Tuning a minibinder against low molecular weight phosphotyrosine protein phosphatase

The target is human low molecular weight phosphotyrosine protein phosphatase.

Target sequence: AEQATKSVLFVCLGNICRSPIAEAVFRKLVTDQNISENWRVDSAATSGYEIGNPPDYRGQSCMKRHGIPMSHVARQITKEDFATFDYILCMDESNLRDLNRKSNQVKTCKAKIELLGSYDPQKQLIIEDPYYGNDSDFETVYQQCVRCCRAFLEKAH

Starting binder sequence: GRLSREEMIRTYAELFRPVEEINRAGEELWELDDEEEEVRRRLEREIARAAPAIKRLYLFKRYLIENLSPAEFREVRRRGEALV

The predicted pose of the binder on its target:
Amino acid sequence: AEQATKSVLFVCLGNICRSPIAEAVFRKLVTDQNISENWRVDSAATSGYEIGNPPDYRGQSCMKRHGIPMSHVARQITKEDFATFDYILCMDESNLRDLNRKSNQVKTCKAKIELLGSYDPQKQLIIEDPYYGNDSDFETVYQQCVRCCRAFLEKAH
Amino acid sequence: GRLSREEMIRTYAELFRPVEEINRAGEELWELDDEEEEVRRRLEREIARAAPAIKRLYLFKRYLIENLSPAEFREVRRRGEALV
């Protein structure tokens, strides 16, 4: 029998560096397993600083090196996101605090709000913002996202 | 020419100011009652109209990344935001 559709929203501050990478990694995982039709996958920001922008070019370069397509237009999280996503997975403690504050102001919150890094088998809880870093910082984010998204997918089945 | 450090900081602040205003508009949007639909739509249009300002800062940040070390970029941004 076909499983019920599940949904995940990846969230970071600006939706140009970390959450688009997580979204792209997860989308590839479910596509490679032929279960993409069972998943609604997206990403969003806690803030409005980057609305309308594509992912950071350094992250795009990182994902090209790994052969994973990434295409996204930054957007801010909405109240409807809390009502419609099963999971909201964010990157750091600041994201988590802001999401918890926002969730307390909505009528309906279906979503489980968690750090993506809580799924990391290597126990690297925080996925740091690479914005002030270099290409190796983006590679670190990518590797963390791969481990965490794989573990998340296994547990959410 | 390349901008001097002080020009980079000043330019960052100038470009950031309208983007900070847009971010505040988004926070105002969050606080709206579900029944304030016309106010919500007006704010959403304001944010959509602001795309050029957000894009200009994005492109200037790319220029800074291409011309500065990560530590220098962090400092220009910190000082630029502090002026706003």

All structures and outcomes described here are computed predictions, plausible but not verified by measurement.

The first candidate, N23Q, is predicted to leave binding essentially unchanged. In the binder's first helix, Asn23 lies against target Tyr49 and hydrogen bonds to it and to the backbone of target Gly48. The longer glutamine keeps the backbone bond and reaches target Ser47, but drops the bond to Tyr49, apparently an even trade. The starting design is kept.

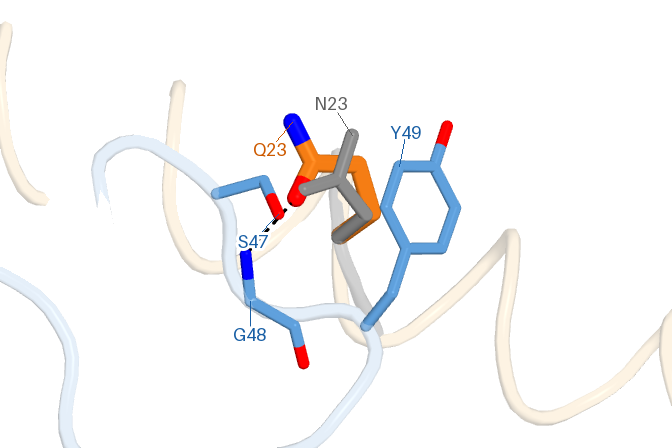
N23Q, with the old side chain in gray, the new one in orange, and target Ser47, Gly48 and Tyr49 in blue. Each close-up shows one of several predicted models, with close polar atoms joined by dashes; the text follows the consensus of the predictions, so the two can differ.

The next change is N23H/P52R/I54S/K61Q, and the predicted hold on the target is looser. Binder His23 lacks asparagine's hydrogen bonds, and in the second helix Gln61 gives up the salt bridge to target Glu50, bonding to target Tyr131 instead. Binder Ser54 adds hydrogen bonds, while Arg52 finds no lasting partner. The lost polar contacts may be responsible, but no substitution is isolated.

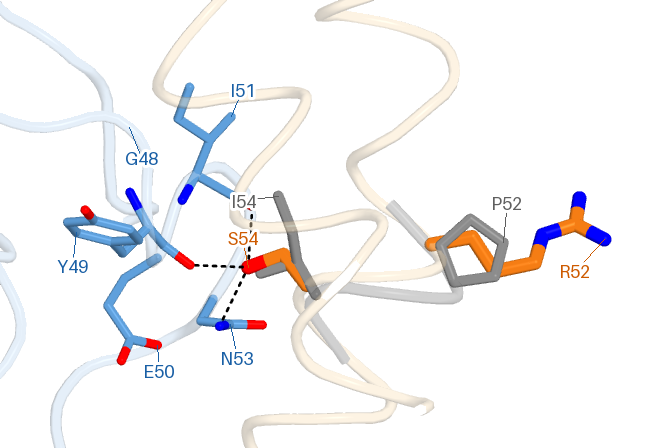
I54S and P52R, shown with target Gly48 to Ile51 and Asn53.

With I65A introduced, predicted affinity holds steady. Binder Ile65, in the second helix, rests on target Tyr57 and Arg58, which the small alanine hardly reaches. Elsewhere, binder Glu27 loses its salt bridges, while binder Tyr58 and Arg74 gain contacts that may compensate. Isoleucine stays.

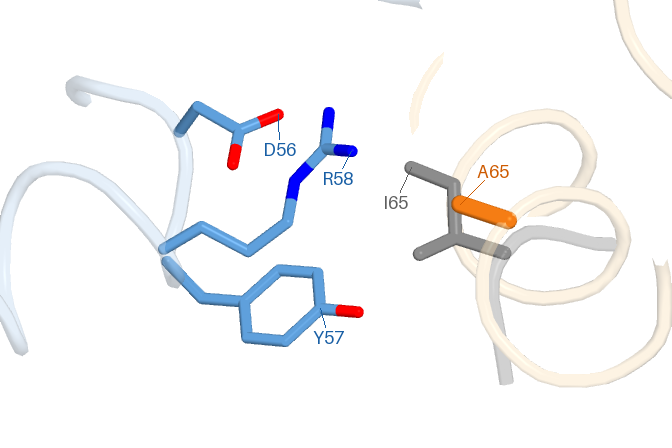
I65A beside target Asp56, Tyr57 and Arg58.

K55Q/R77V makes modelled binding slightly stronger. In the binder's third helix, Arg77 lies against target Tyr131 and Tyr132 and hydrogen bonds to the latter; valine keeps only the packing on Tyr132. Binder position 55 grazes target Asn53 before and after. Both substitutions remove a positive charge, but the contacts do not explain the gain. This becomes the best design so far.

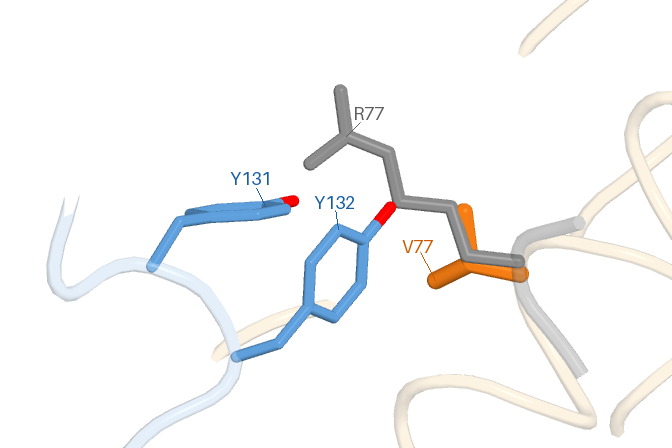
R77V beside target Tyr131 and Tyr132.

For N23M/D34W/Y58P/F73M, predicted affinity is greatly diminished versus the best design so far. The binder cannot be placed reliably, so its new contacts are unknown. Binder Tyr58 normally hydrogen bonds to the backbone of target Pro54 and Pro55. Proline cannot do this and may distort the second helix, though the other substitutions also replace interface residues.

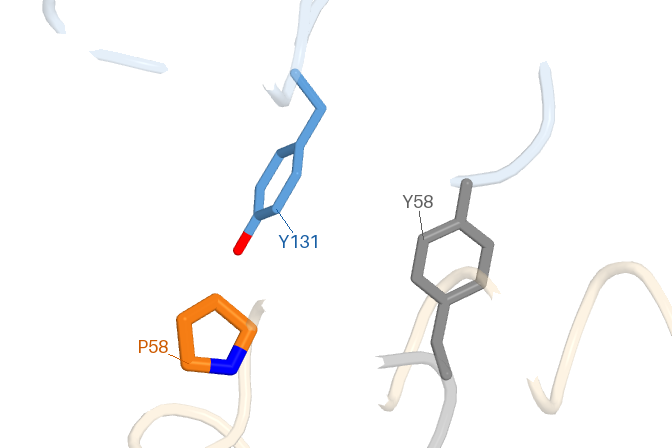
Y58P with target Tyr131, the old binder laid onto the new pose.

D34E is expected to leave binding much as it is. This binder loop residue forms a salt bridge with target Lys107, and glutamate preserves it while adding some packing, as suits a longer side chain of the same charge. Binder Glu27, however, loses its salt bridges. Aspartate stays.

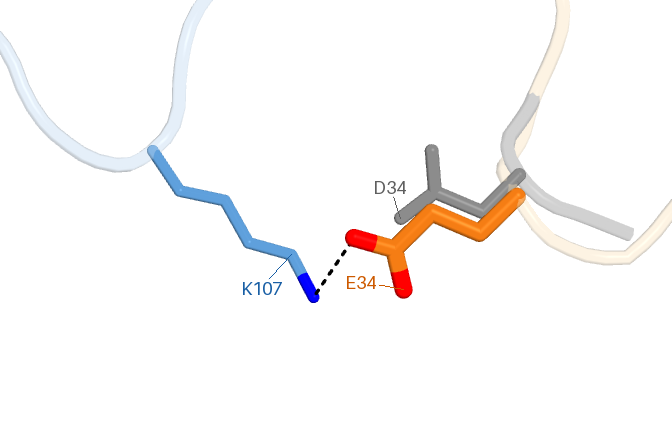
D34E beside target Lys107.

The change W30D/I47M/Q55L/F73I gives a far looser predicted hold. Binder Trp30, in the first helix, covers a patch formed by target Thr78, Lys79, Phe82, Lys102 and Val106. Aspartate makes a salt bridge with Lys102 but abandons that packing, a likely contributor to the drop. Binder Ile73 also loses touch with target Tyr131, while binder positions 47 and 55 remain peripheral.

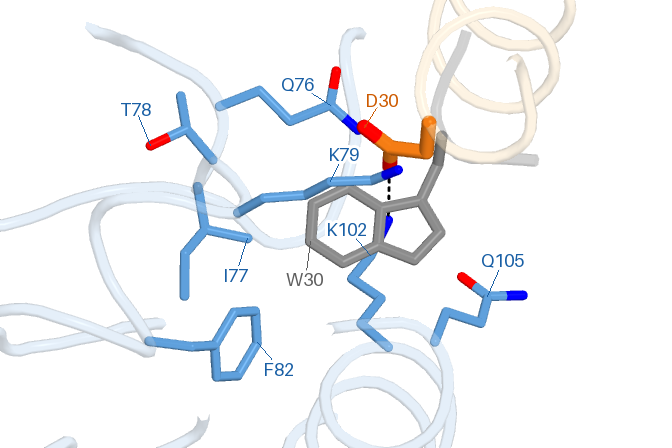
W30D among target residues including Thr78, Lys79, Phe82 and Lys102.

With W30L introduced alone, predicted affinity falls. Leucine still meets target Thr78, Lys79 and Lys102, but misses Phe82 and Val106, and the hydrogen bonds to target Lys79 and Gln105 disappear. In this setting, a smaller hydrophobic side chain seems an incomplete replacement for the broad ring.

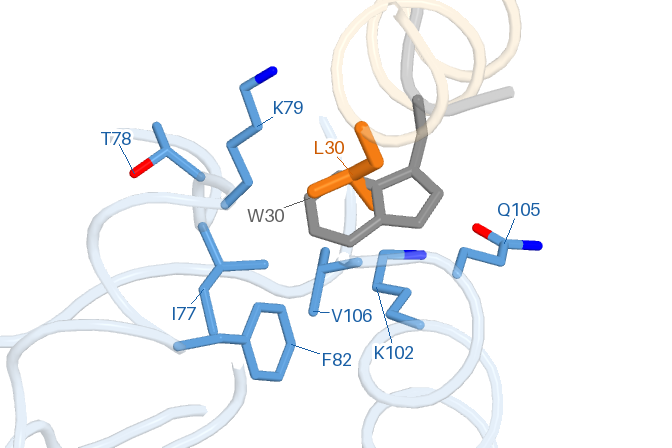
W30L with target residues including Lys79, Phe82, Gln105 and Val106.

K61R makes computed binding no different. Like lysine, arginine forms a salt bridge with target Glu50 and both touches and hydrogen bonds to target Tyr131. Either long, positive side chain appears to serve, and lysine is kept.

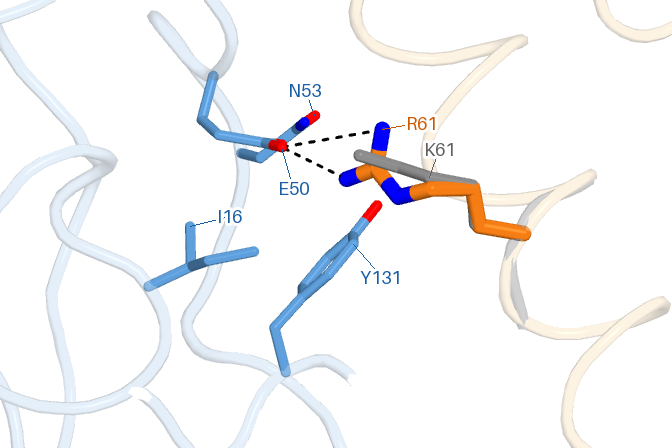
K61R with target Ile16, Glu50, Asn53 and Tyr131.

For E20M/N23W/L32W/R62V, predicted affinity is sharply diminished. Binder Glu20 and Asn23 both hydrogen bond to target Tyr49; Met20 has no stable contact, and Trp23 merely lies against target Ser47 and Tyr49. Binder Trp32 adds a backbone bond to target Lys79, and binder Val62 maintains contact with target Tyr57. Stripping the polar contacts around Tyr49 is one plausible cause.

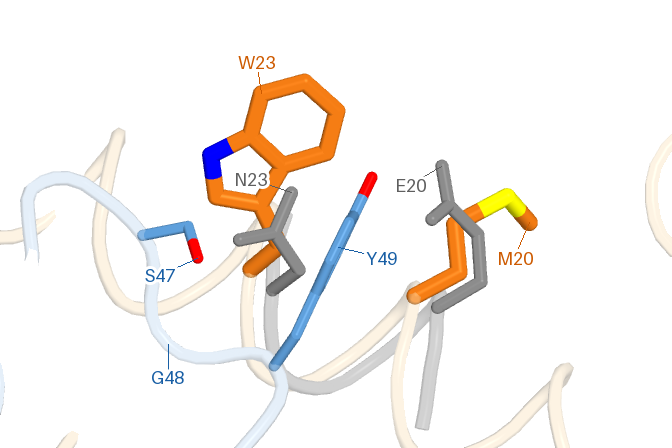
N23W and E20M with target Ser47, Gly48 and Tyr49.

N23I/I54K/R62F/P70N is predicted to weaken binding greatly. No trustworthy arrangement of the complex emerges, so contacts cannot explain the result. Isoleucine lacks the amide with which binder Asn23 hydrogen bonds, and lysine puts a charge where binder Ile54 rests on target Glu50 and Ile51, but either cause is conjecture.

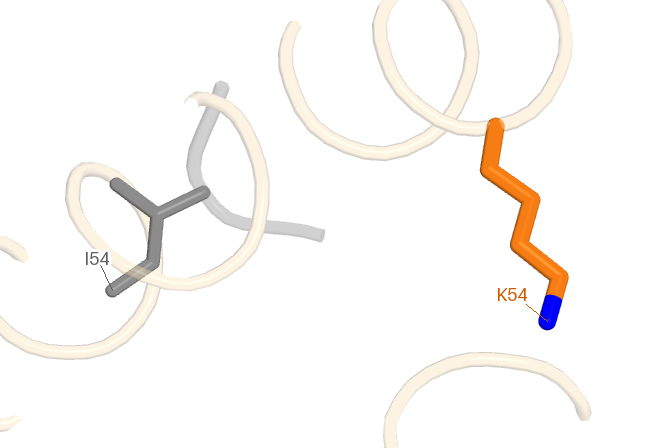
I54K, with the old binder laid onto the new pose and no target residue near enough to draw.

The change is now E27N/D34W/R62F/P70T, and the modelled hold is looser. Binder Asn27 forfeits the salt bridges to target Arg101 and Lys102. Binder Trp34 swaps its position's salt bridge for packing around target Lys107, and binder Trp30 loses its hydrogen bonds. Binder Phe62 adds contact with target Asp56, while binder Thr70 only skims target Gly133. The added packing apparently fails to repay the combined losses.

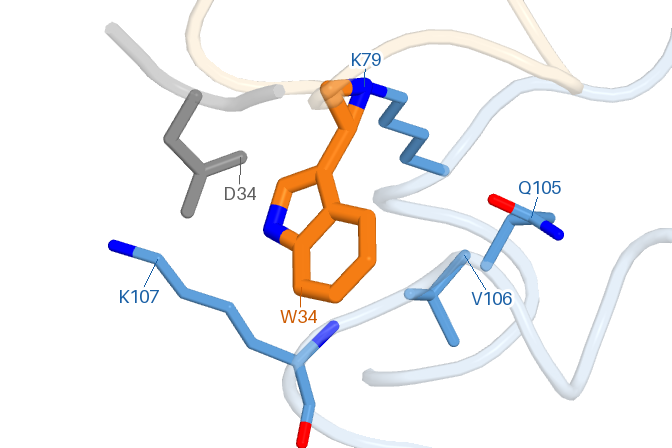
D34W with target Lys79 and Gln105 to Lys107, the old binder laid onto the new pose.

With N23H/I54S/L59N/F73W introduced, predicted affinity stays level. This time binder His23 keeps the hydrogen bonds to target Gly48 and Tyr49. Binder Ser54 bonds to target Ile51 and Asn53, binder Trp73 covers the same tyrosines as phenylalanine, and binder Asn59 stays off the interface. The set is not adopted, but tolerance of N23H/I54S here casts suspicion on K61Q or P52R in the second candidate.

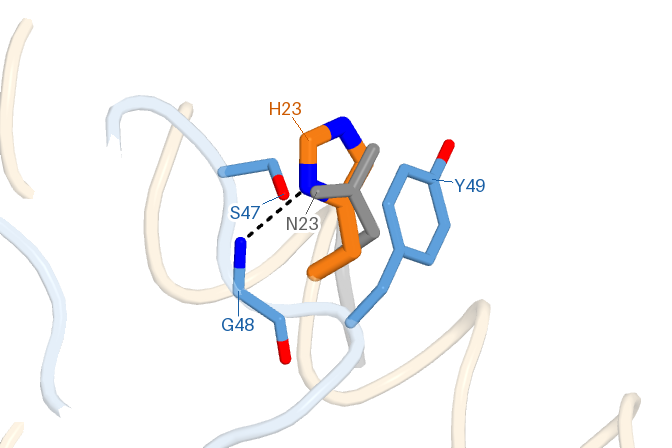
N23H beside target Ser47, Gly48 and Tyr49.

E20A makes predicted binding neither stronger nor weaker. Alanine cannot form glutamate's hydrogen bond to target Tyr49 and scarcely reaches the ring. That bond therefore seems dispensable on its own, although glutamate is kept.

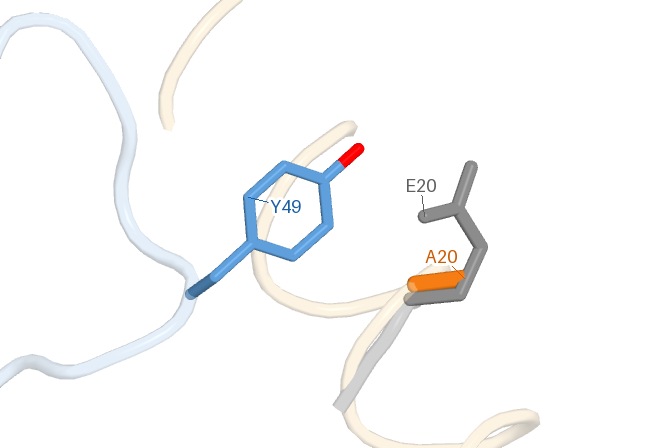
E20A beside target Tyr49.

For W30Y, predicted affinity is slightly improved over the best design so far. Tyrosine preserves the packing on target Thr78, Lys79, Phe82 and Lys102. It rests on target Gln105 in place of Val106, and hydrogen bonds to the Lys102 backbone in place of Gln105. An aromatic ring bearing a hydrogen bond donor seems well suited here. W30Y is carried forward with K55Q/R77V.

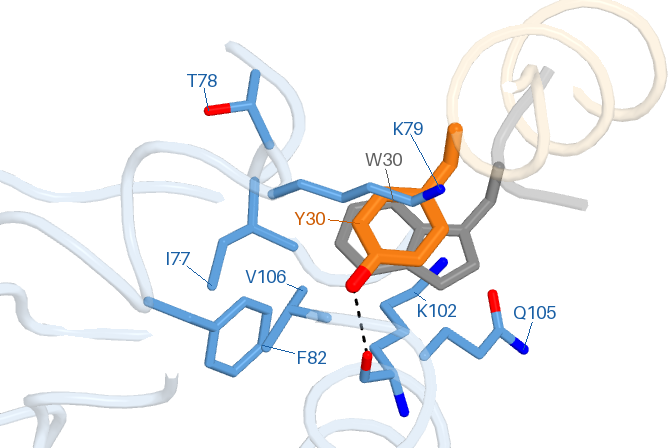
W30Y among target residues including Thr78, Lys79, Phe82, Lys102 and Gln105.

K61R, tried on this new background, is predicted to leave binding unchanged. Arginine again reproduces lysine's contacts with target Glu50 and Tyr131, suggesting that its larger charged group has little to add. Lysine remains.

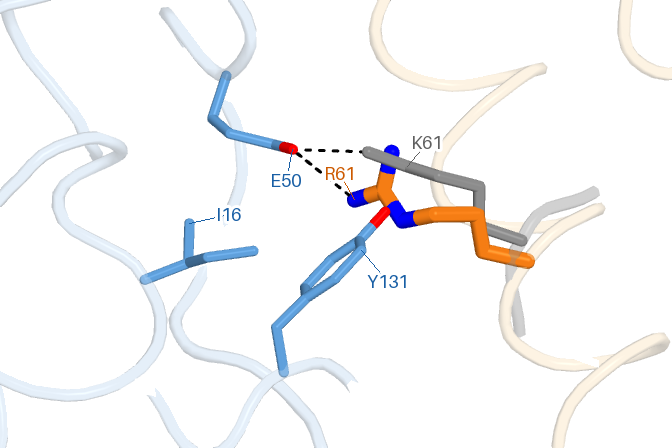
K61R with target Ile16, Glu50 and Tyr131.

The change I54S, made alone, leaves the predicted hold neither tighter nor looser. Isoleucine's packing on target Glu50 and Ile51 gives way to hydrogen bonds with target Asn53 and the Ile51 backbone. This target loop offers both nonpolar surface and polar groups, which may be why either residue fits. Isoleucine is retained.

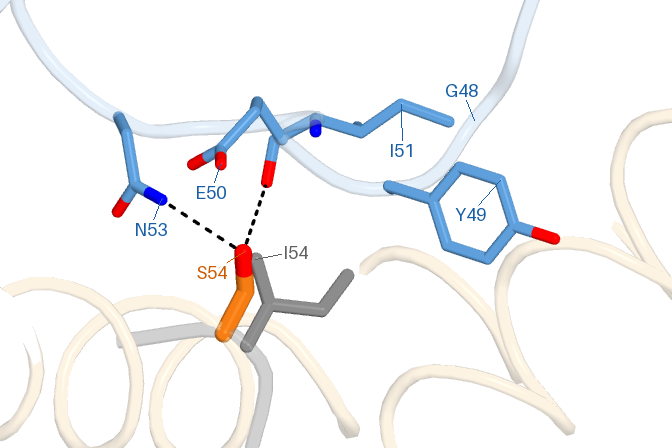
I54S beside target Gly48 to Ile51 and Asn53.

With Y30L/F73L introduced, computed affinity holds steady. Binder Leu30 loses the hydrogen bonds of Tyr30, but here it reaches target Phe82 and Val106, which may explain why it fares better than in W30L. Binder Leu73 keeps contact with target Tyr132 and loses Tyr131. The pair is not adopted.

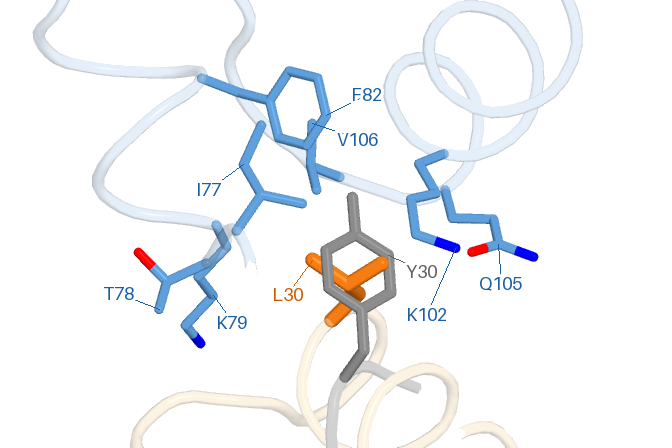
Y30L among target residues including Thr78, Phe82, Lys102 and Val106.

G26L/Y30W/I54S/F73L makes predicted binding stronger. In the binder's first helix, Leu26 brushes target Gly48, Ile51 and Gln76, where glycine only approaches Gln76. The restored Trp30 regains target Val106 and hydrogen bonds to both target Gln105 and the Lys102 backbone. Binder Ser54 bonds to target Asn53 and the Tyr49 backbone, and binder Leu73 spans target Tyr131 and Tyr132. In the binder's loop, Asp33 and Glu35 gain salt bridges to target Lys107. Only G26L is previously untried, but the gain belongs to the combination, which is carried forward.

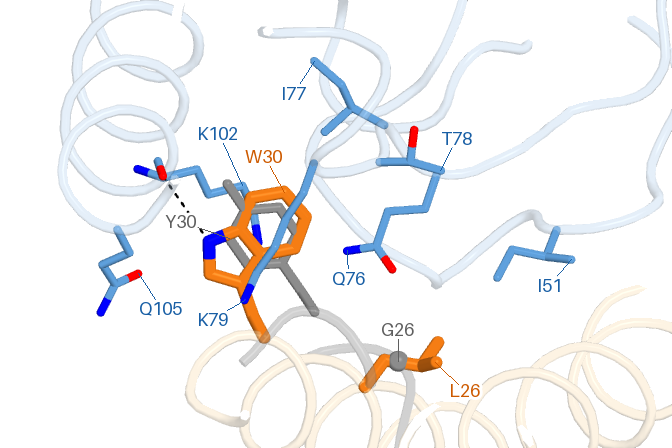
Y30W and G26L with target residues including Ile51, Gln76, Lys79, Lys102 and Gln105.

This candidate is the best overall. It differs from the start by G26L/I54S/K55Q/F73L/R77V, has a confidently modelled interface, and is predicted to bind far better than the starting design.

Final binder sequence: GRLSREEMIRTYAELFRPVEEINRALEELWELDDEEEEVRRRLEREIARAAPASQRLYLFKRYLIENLSPAELREVVRRGEALV

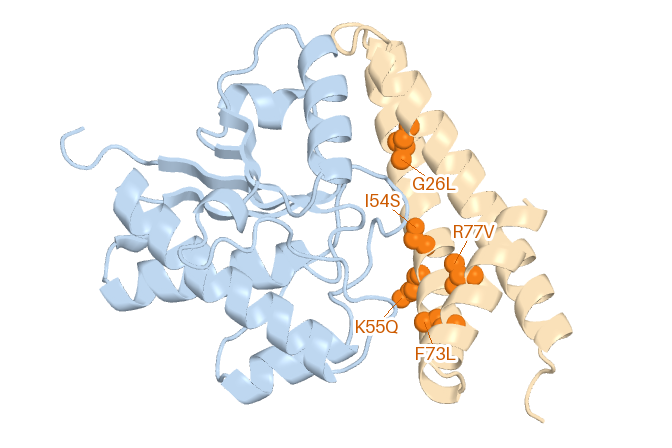
The whole final complex, with the target in pale blue, the binder in pale orange, and side chains that differ from the start as orange spheres.

Against this target, the predictions favor a large aromatic residue, tryptophan or tyrosine, at binder position 30 to cover the patch around target Phe82 and Lys102; leucine is less dependable. They favor a hydrogen bonding side chain such as asparagine or glutamine at binder position 23, facing target Gly48 and Tyr49. The preferred designs also match charges, with binder Glu27 facing target Arg101 and Lys102, an acidic binder loop beside target Lys107, and lysine or arginine at binder position 61 opposite target Glu50. They retain binder Tyr58 against target Pro54 and Pro55, though it is never varied alone.

There is more freedom elsewhere on the binder. Position 54 accepts isoleucine or serine, positions 20 and 65 tolerate alanine, and hydrophobic side chains at 73 and 77 suit target Tyr131 and Tyr132. The predictions disfavor combinations that put aspartate at binder position 30, a nonpolar residue at 23 or proline at 58, or that remove the charge at 27 or 61, although each of these warnings rests on several substitutions made together.